Mutating a minibinder against a CENP-V/GFA domain-containing protein

The target was a CENP-V/GFA domain-containing protein from Pseudomonadota.

Target sequence: MSDIYQGSCLCTAVRYELQTAPKAVSHCHCSQCRKGHGALFATYGSVPRGALRILEGADYLTEYPSSESVLRAFCARCGSSLFWSRSQGEFADWISVALATLDTPFTPQKHKHIHLDSAVHGYPHT

Starting binder: SSEIYDDLDDEEWETAQELEQAAEKGNPEAEEELKRMIRETKNPAMRAILERILARYLARKAAAS

In silico complex, binder last:
């Protein structure tokens, strides 16, 4: 059986399901991730777009084009950052999920920090 | 399909995305870096993805001329 992962925004109005385990798990320290989450970094994992299903609250999902080809989806009701994706290119068929919004336990076998040159100075990152 | 992407490690995944983004923005170094990495990578999945990125870049460049 495929593993199923469920997640939600802070106010629970948006609920989603992943039909496969996320891959390419990374902790991104780039400035857009820091500002978009109000955090020192954001942790994402990626699934094929067809493996993501919005179970409830699709009307609350709002996308912000943070660059020409990057879309960041968040809950318009509570502000939770949920998804990151590209609108075109080789990875447009993938969507990245803010793993901190998962409700189903998930422990990646591999993960790494990226864009550490943009990290906030003076904080340990593990 | 997602099968070819399953054969990328995390570093290859990030590098391919960065090169595609640089090519999309018209960075003149991106074309040469794509060509270099296509020659050097030992991973057929990585090569195939980079070749598609380069082909798309060259097609846009030709259409704009």
């Amino acid at each position: 059986m495929s593993d199923i992962y469920q997640g939600s925004c802070l106010c629970t109005a948006v609920r989603y399901e992943l039909q496969t385990a996320p891959k390419a798990v990374s902790h991104c320290h780039c400035s857009q991730c820091r500002k978009g989450h109000g955090a020192l970094f954001a942790t994402y994992g990626s699934v094929p777009r067809g493996a993501l299903r919005i179970l409830e609250g699709a009307d609350y999902l709002t996308e912000y084009p943070s660059s020409e080809s990057v879309l960041r989806a968040f809950c318009a009701r509570c502000g939770s950052s949920l998804f990151w994706s590209r609108s075109q290119g080789e990875f447009a068929d993938w969507i990245s999920v803010a793993l901190a919004t998962l409700d189903t336990p998930f422990t990646p076998q591999k993960h790494k920090h990226i864009h550490l040159d943009s990290a906030v100075h003076g904080y340990p990152h593990t | 399909s997602s099968e070819i992407y399953d054969d990328l490690d995390d570093e290859e995944w990030e590098t391919a995305q960065e090169l595609e983004q640089a090519a999309e923005k018209g960075n003149p170094e991106a074309e040469e870096e794509l060509k270099r990495m296509i020659r050097e990578t030992k991973n057929p999945a990585m090569r195939a993805i980079l070749e598609r990125i380069l082909a798309r870049y060259l097609a846009r460049k030709a259409a704009a001329s």

All structures and outcomes described here came from computational prediction, and none was measured experimentally.

The first mutant combined Asp6→Lys and Glu14→Asn in the binder. Asp6 had formed a salt bridge with the target's Lys23, and Glu14 had rested against the target's Lys112 and Ile114. The pair was predicted to be tolerated, so the starting design remained the incumbent. Lys6 found no stable partner, and Asn14 kept only Lys112. The backbone of binder Leu8 now hydrogen-bonded to Lys23, perhaps offsetting the lost bridge.

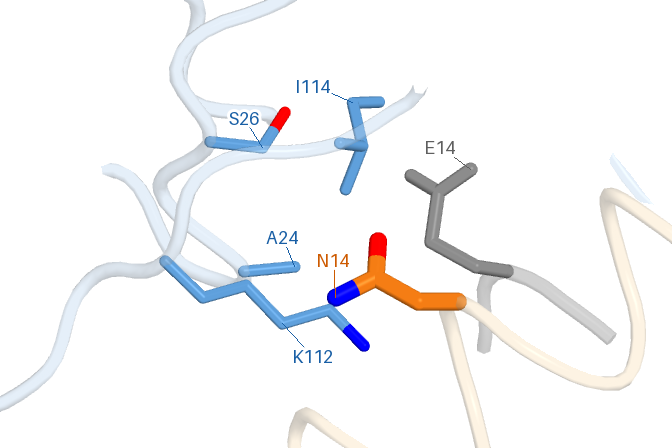
Glu14→Asn beside target Lys112 and Ile114, with the old side chain in gray, the new one in orange and target residues in blue. These views use one predicted model apiece and draw its polar contacts as dashes; the text counts only contacts that most of the models share.

Next came Ser2→Val, in the binder's first helix, where serine had lain against target Trp94. Predicted affinity was essentially unchanged, and the mutation was not kept. Valine touched target Pro48 as well as Trp94, but that extra nonpolar contact apparently counted for little by itself.

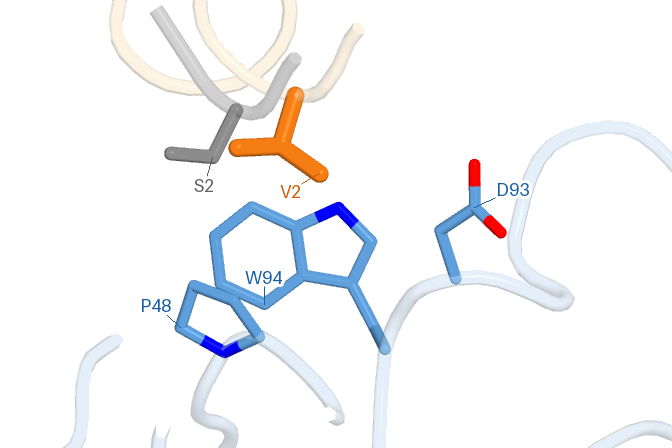
Ser2→Val with target Pro48, Asp93 and Trp94.

Ser2→Val was then combined with Asp6→Met and Gln17→Met. The original residues had contacted the target's Trp94, Lys23 and Phe91, respectively. This mutant came out level in the prediction and was set aside. Val2 met Pro48, Met6 met Trp94, and Met17 reached target Trp84 along with Phe91. Methionine generally suits aromatic neighbors, but these contacts brought no net benefit here.

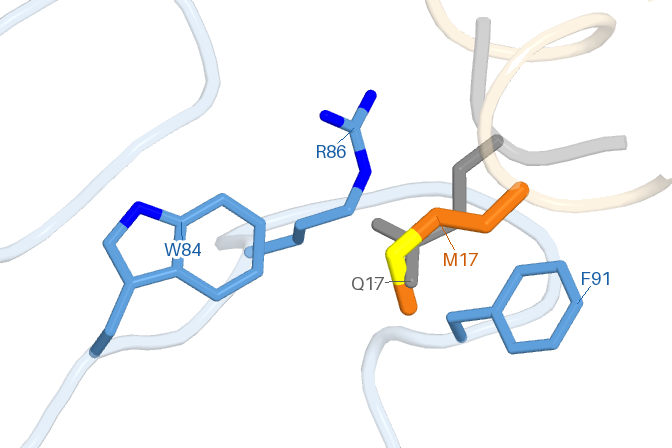
Gln17→Met with target Trp84, Arg86 and Phe91.

Another mutant joined Ser2→Val to Trp13→Phe and Glu14→Ile, both in the binder's second helix. Trp13 had sat among the target's Lys23, Ala24, Phe91 and Trp94, while Ser2 had touched Trp94 and Glu14 had touched Lys112 and Ile114. The combination was predicted to be advantageous and became the incumbent.

Phe13 kept the tryptophan's neighbors and added target Ser46. Ile14 lay against Ala24 and Lys112, and Val2 against Pro48, Asp93 and Trp94. Binder Asp10 gained a hydrogen bond to the Ala24 backbone, and binder Glu11 a salt bridge to Lys112, although Asp6 lost its bridge. A smaller ring may have let the helix settle more snugly, but the credit could not be divided among the mutations.

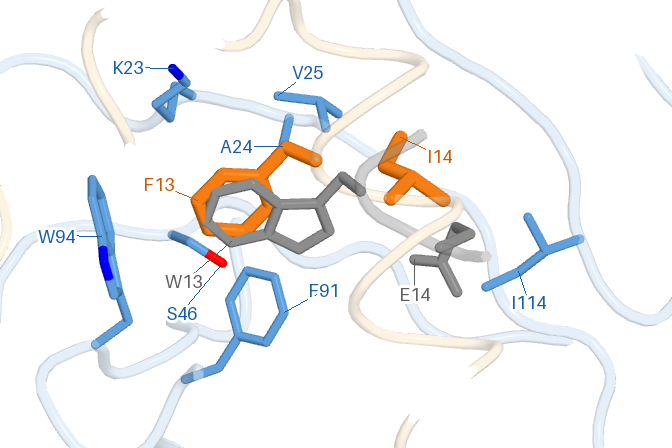
Trp13→Phe and Glu14→Ile with target Lys23, Ala24, Ser46, Phe91, Trp94 and Ile114.

On that background came Val2→Ser, Tyr5→Ala and Gln17→Tyr. Val2 had touched target Pro48, Asp93 and Trp94. Tyr5 had hydrogen-bonded to the target's Lys23 and Glu90 and leaned on Phe91 and Trp94, while Gln17 had touched Trp84 and Phe91. Predicted binding was about the same, and the incumbent stayed. Ser2 had no lasting contact, Ala5 retained the aromatic neighbors, and Tyr17 added a hydrogen bond to target Ser96. Gains and losses may have canceled.

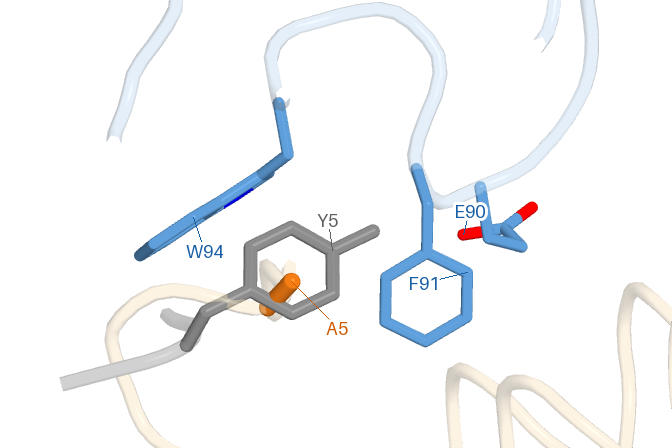
Tyr5→Ala with target Glu90, Phe91 and Trp94.

Ser1→Lys, Leu8→Met and Phe13→Leu were tried together. The backbones of Ser1 and Leu8 had hydrogen-bonded to target Asp93 and Lys23, respectively, and Phe13 had filled the site between Ala24, Phe91 and Trp94. Predicted affinity decreased, and the mutant was dropped. Lys1 and Met8 only grazed those partners, and Leu13 kept just Ala24. Leucine probably could not fill the space as a ring did, though the lost hydrogen bonds may also have mattered.

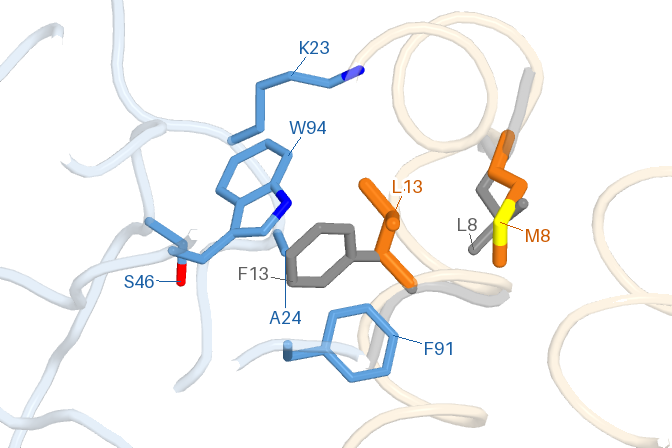
Phe13→Leu and Leu8→Met with target Lys23, Ala24, Ser46, Phe91 and Trp94.

The next mutant paired Phe13→Pro, at that same site, with Glu20→Val. Glu20 had formed a salt bridge with target Arg86, touched Gly89 and hydrogen-bonded to the Glu90 backbone. The pair was predicted to be severely damaging and was discarded. No reliable bound arrangement emerged, so new contacts could not be assigned. Proline tends to disrupt helices and valine cannot make glutamate's polar bonds, so either could have been responsible.

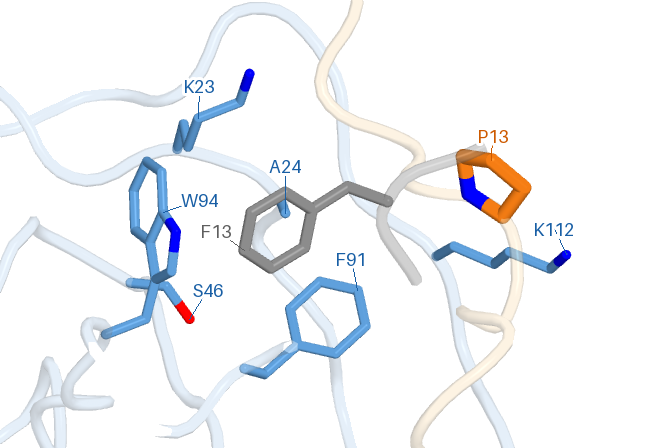
Phe13→Pro overlaid on the incumbent's pose, with target Lys23, Ala24, Ser46, Phe91, Trp94 and Lys112.

Glu24→Lys reversed a charge farther along the binder's second helix. Glu24 had bridged to target Arg86 and hydrogen-bonded to Ser69, while sitting close to the like-charged Glu68. The mutation was expected to hurt and was not kept. Lysine bonded to Ser69 and the target's Gln88 backbone, but the Arg86 bridge disappeared, as did one between binder Arg60 and Glu68. Pairing with Arg86 seemed to matter more than relieving repulsion from Glu68.

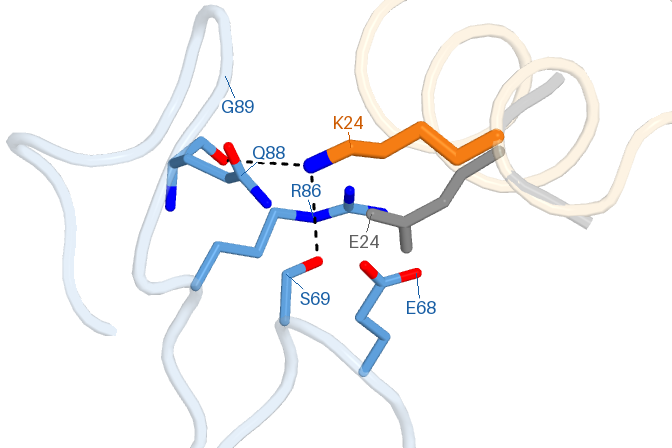
Glu24→Lys with target Glu68, Ser69, Arg86, Gln88 and Gly89.

Glu18→Pro replaced a residue in the same helix that had touched target Ile114 and hydrogen-bonded to His115. It came out behind in the prediction, leaving the incumbent in place. Pro18 merely brushed His115, and binder Arg60 lost its bridge to Glu68. Proline lacks both a polar side chain and the backbone hydrogen that a helix needs, so distortion probably compounded the lost bond.

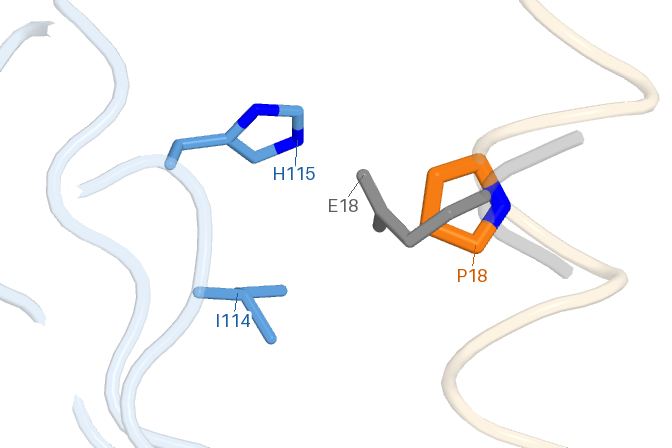
Glu18→Pro with target Ile114 and His115.

Phe13→Tyr, Glu24→Lys and Arg60→Tyr followed as a group. Phe13 had nestled against target Phe91 and Trp94, while Glu24 and Arg60 had formed salt bridges with target Arg86 and Glu68, respectively. Predicted binding was far weaker, and the mutant was rejected. Its placement on the target was too uncertain to read contacts from. Glu24→Lys had already been unfavorable alone, and the other mutations may have deepened the loss.

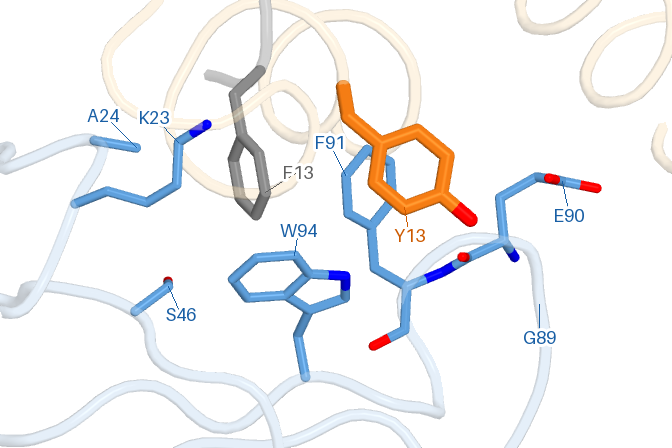
Phe13→Tyr overlaid on the incumbent's pose, with target Lys23, Ala24, Ser46, Glu90, Phe91 and Trp94.

Tyr5→Ala was then made alone, removing the ring that had touched target Phe91 and Trp94 at a position hydrogen-bonded to Lys23 and Glu90. Predicted affinity increased, making this the new incumbent. Ala5 lost the hydrogen bonds but still touched both aromatics. Binder Leu8 and Ile49 gained contact with Phe91, and binder Arg56 with Glu90. The small, helix-favoring alanine may have let its neighbors close in, a benefit perhaps masked earlier by the accompanying Val2→Ser and Gln17→Tyr.

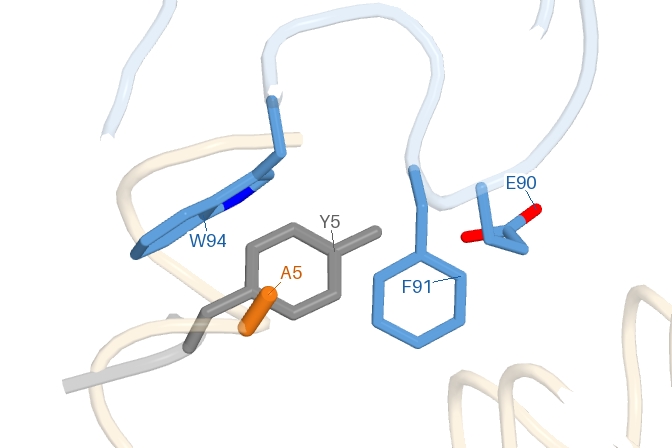
Tyr5→Ala with target Glu90, Phe91 and Trp94.

The following mutant carried Ser1→Phe, Glu11→Ala and Phe13→Tyr. Ser1 had only skimmed the target's Glu90, Asp93 and Trp94, Glu11 had bridged to Lys112, and Phe13 had occupied its usual site. The set came out far behind in the prediction and was dropped. Neither Phe1 nor Ala11 held a contact. Tyr13 hydrogen-bonded to target Ser46 but lost Lys23, and binder Ile49 left Phe91. The hydroxyl may have fitted poorly, though the missing salt bridge was another plausible cause.

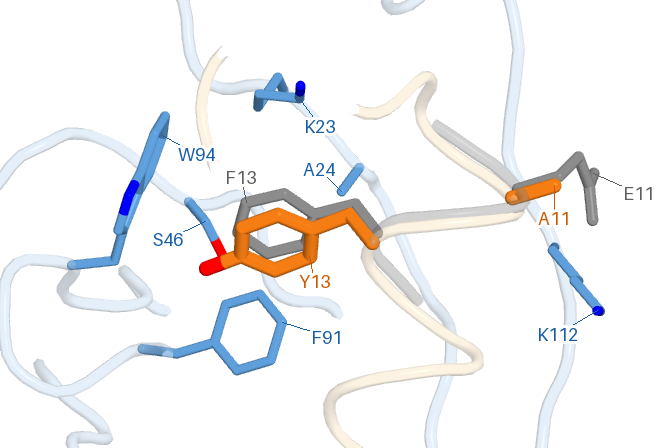
Phe13→Tyr and Glu11→Ala with target Lys23, Ala24, Ser46, Phe91, Trp94 and Lys112.

Glu20→Arg reversed the charge of a residue that had paired with target Arg86 and bonded to the Glu90 backbone. It was predicted to be tolerated, and the incumbent stood. Arg20 sat near the like-charged Arg86, but bridged to Glu90 and hydrogen-bonded to the backbones of Gln88 and Glu90. With both charges available on this target loop, the binder seemingly traded one partner for another.

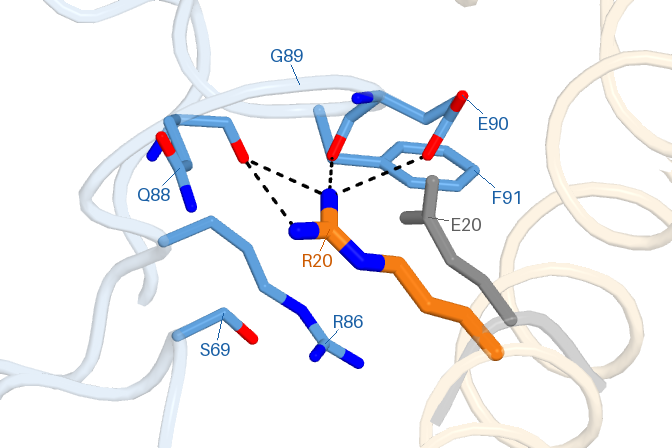
Glu20→Arg with target Ser69, Arg86, Gln88, Gly89, Glu90 and Phe91.

Asp6→Met and Gln17→Met then returned as a pair. In this incumbent, Asp6 had made only glancing contact with target Lys23 and Trp94, and Gln17 had touched Phe91. Predicted binding was stronger, and the mutant became the incumbent. Met6 lay on Trp94, which binder Val2 gave up, and Met17 spanned Trp84 and Phe91. Both had been part of a neutral mutant earlier. One possible difference was that Asp6 no longer had a salt bridge to sacrifice, but neither methionine was tested alone.

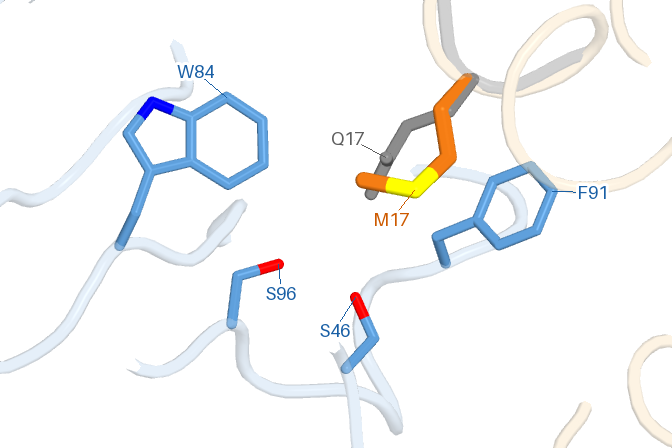
Gln17→Met with target Ser46, Trp84, Phe91 and Ser96.

Arg52→Lys altered the binder's fourth helix, where arginine had formed a salt bridge with target Glu90. Predicted affinity hardly moved, so arginine stayed. Lysine still touched Glu90 without bridging to it, suggesting that this bridge was dispensable, perhaps because binder Arg56 also paired with Glu90.

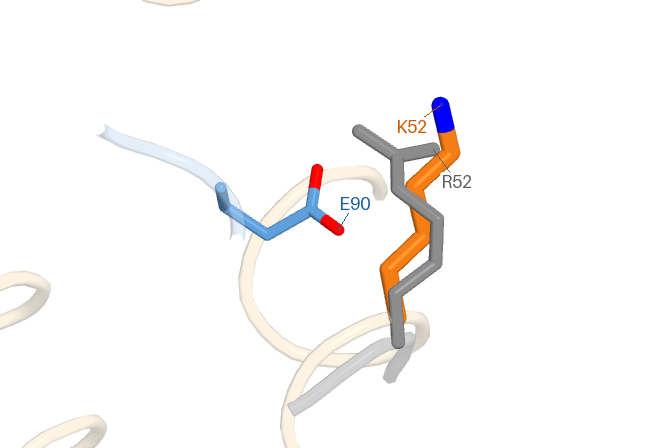
Arg52→Lys with target Glu90.

Gln21→Glu was combined with Arg52→Lys. Gln21 had rested on target Trp84, and Arg52 had bridged to Glu90. The pair was expected neither to help nor to hurt, and was not adopted. Lys52 behaved as before, while Glu21 left Trp84 and only skirted target Arg86. The added charge formed no salt bridge, which may explain why nothing was gained.

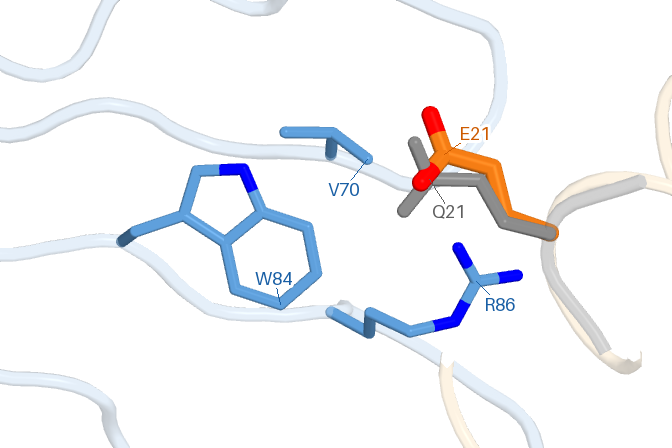
Gln21→Glu with target Val70, Trp84 and Arg86.

The best design overall carried Ser2→Val, Tyr5→Ala, Asp6→Met, Trp13→Phe, Glu14→Ile and Gln17→Met. It came out far ahead of the start in the prediction, with a confidently modeled interface.

Final binder: SVEIAMDLDDEEFITAMELEQAAEKGNPEAEEELKRMIRETKNPAMRAILERILARYLARKAAAS

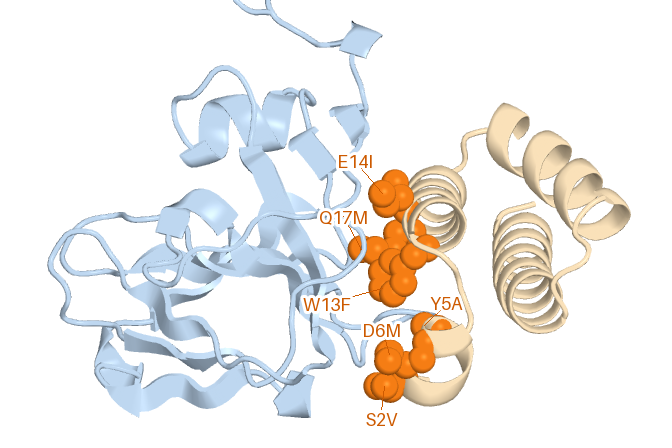
The final complex, with the target in pale blue, the binder in pale orange and side chains that differ from the start as orange spheres.

Overall, the predictions favored nonpolar coverage of the target's Trp84, Phe91 and Trp94. Binder Phe13 sat at the center, with methionines at positions 6 and 17, Ile14 against target Ala24 and Lys112, and a small alanine at position 5. Only the alanine's benefit was shown in isolation.

Around that core, the favored design kept binder Glu24 paired with target Arg86, Glu18 with His115, and Glu11 with Lys112. Position 20 accepted a long side chain of either charge, and position 52 accepted lysine or arginine beside target Glu90. The predictions argued against lysine at position 24 and proline in the second helix. Leucine and tyrosine at position 13 also looked risky, although each appeared only alongside other mutations.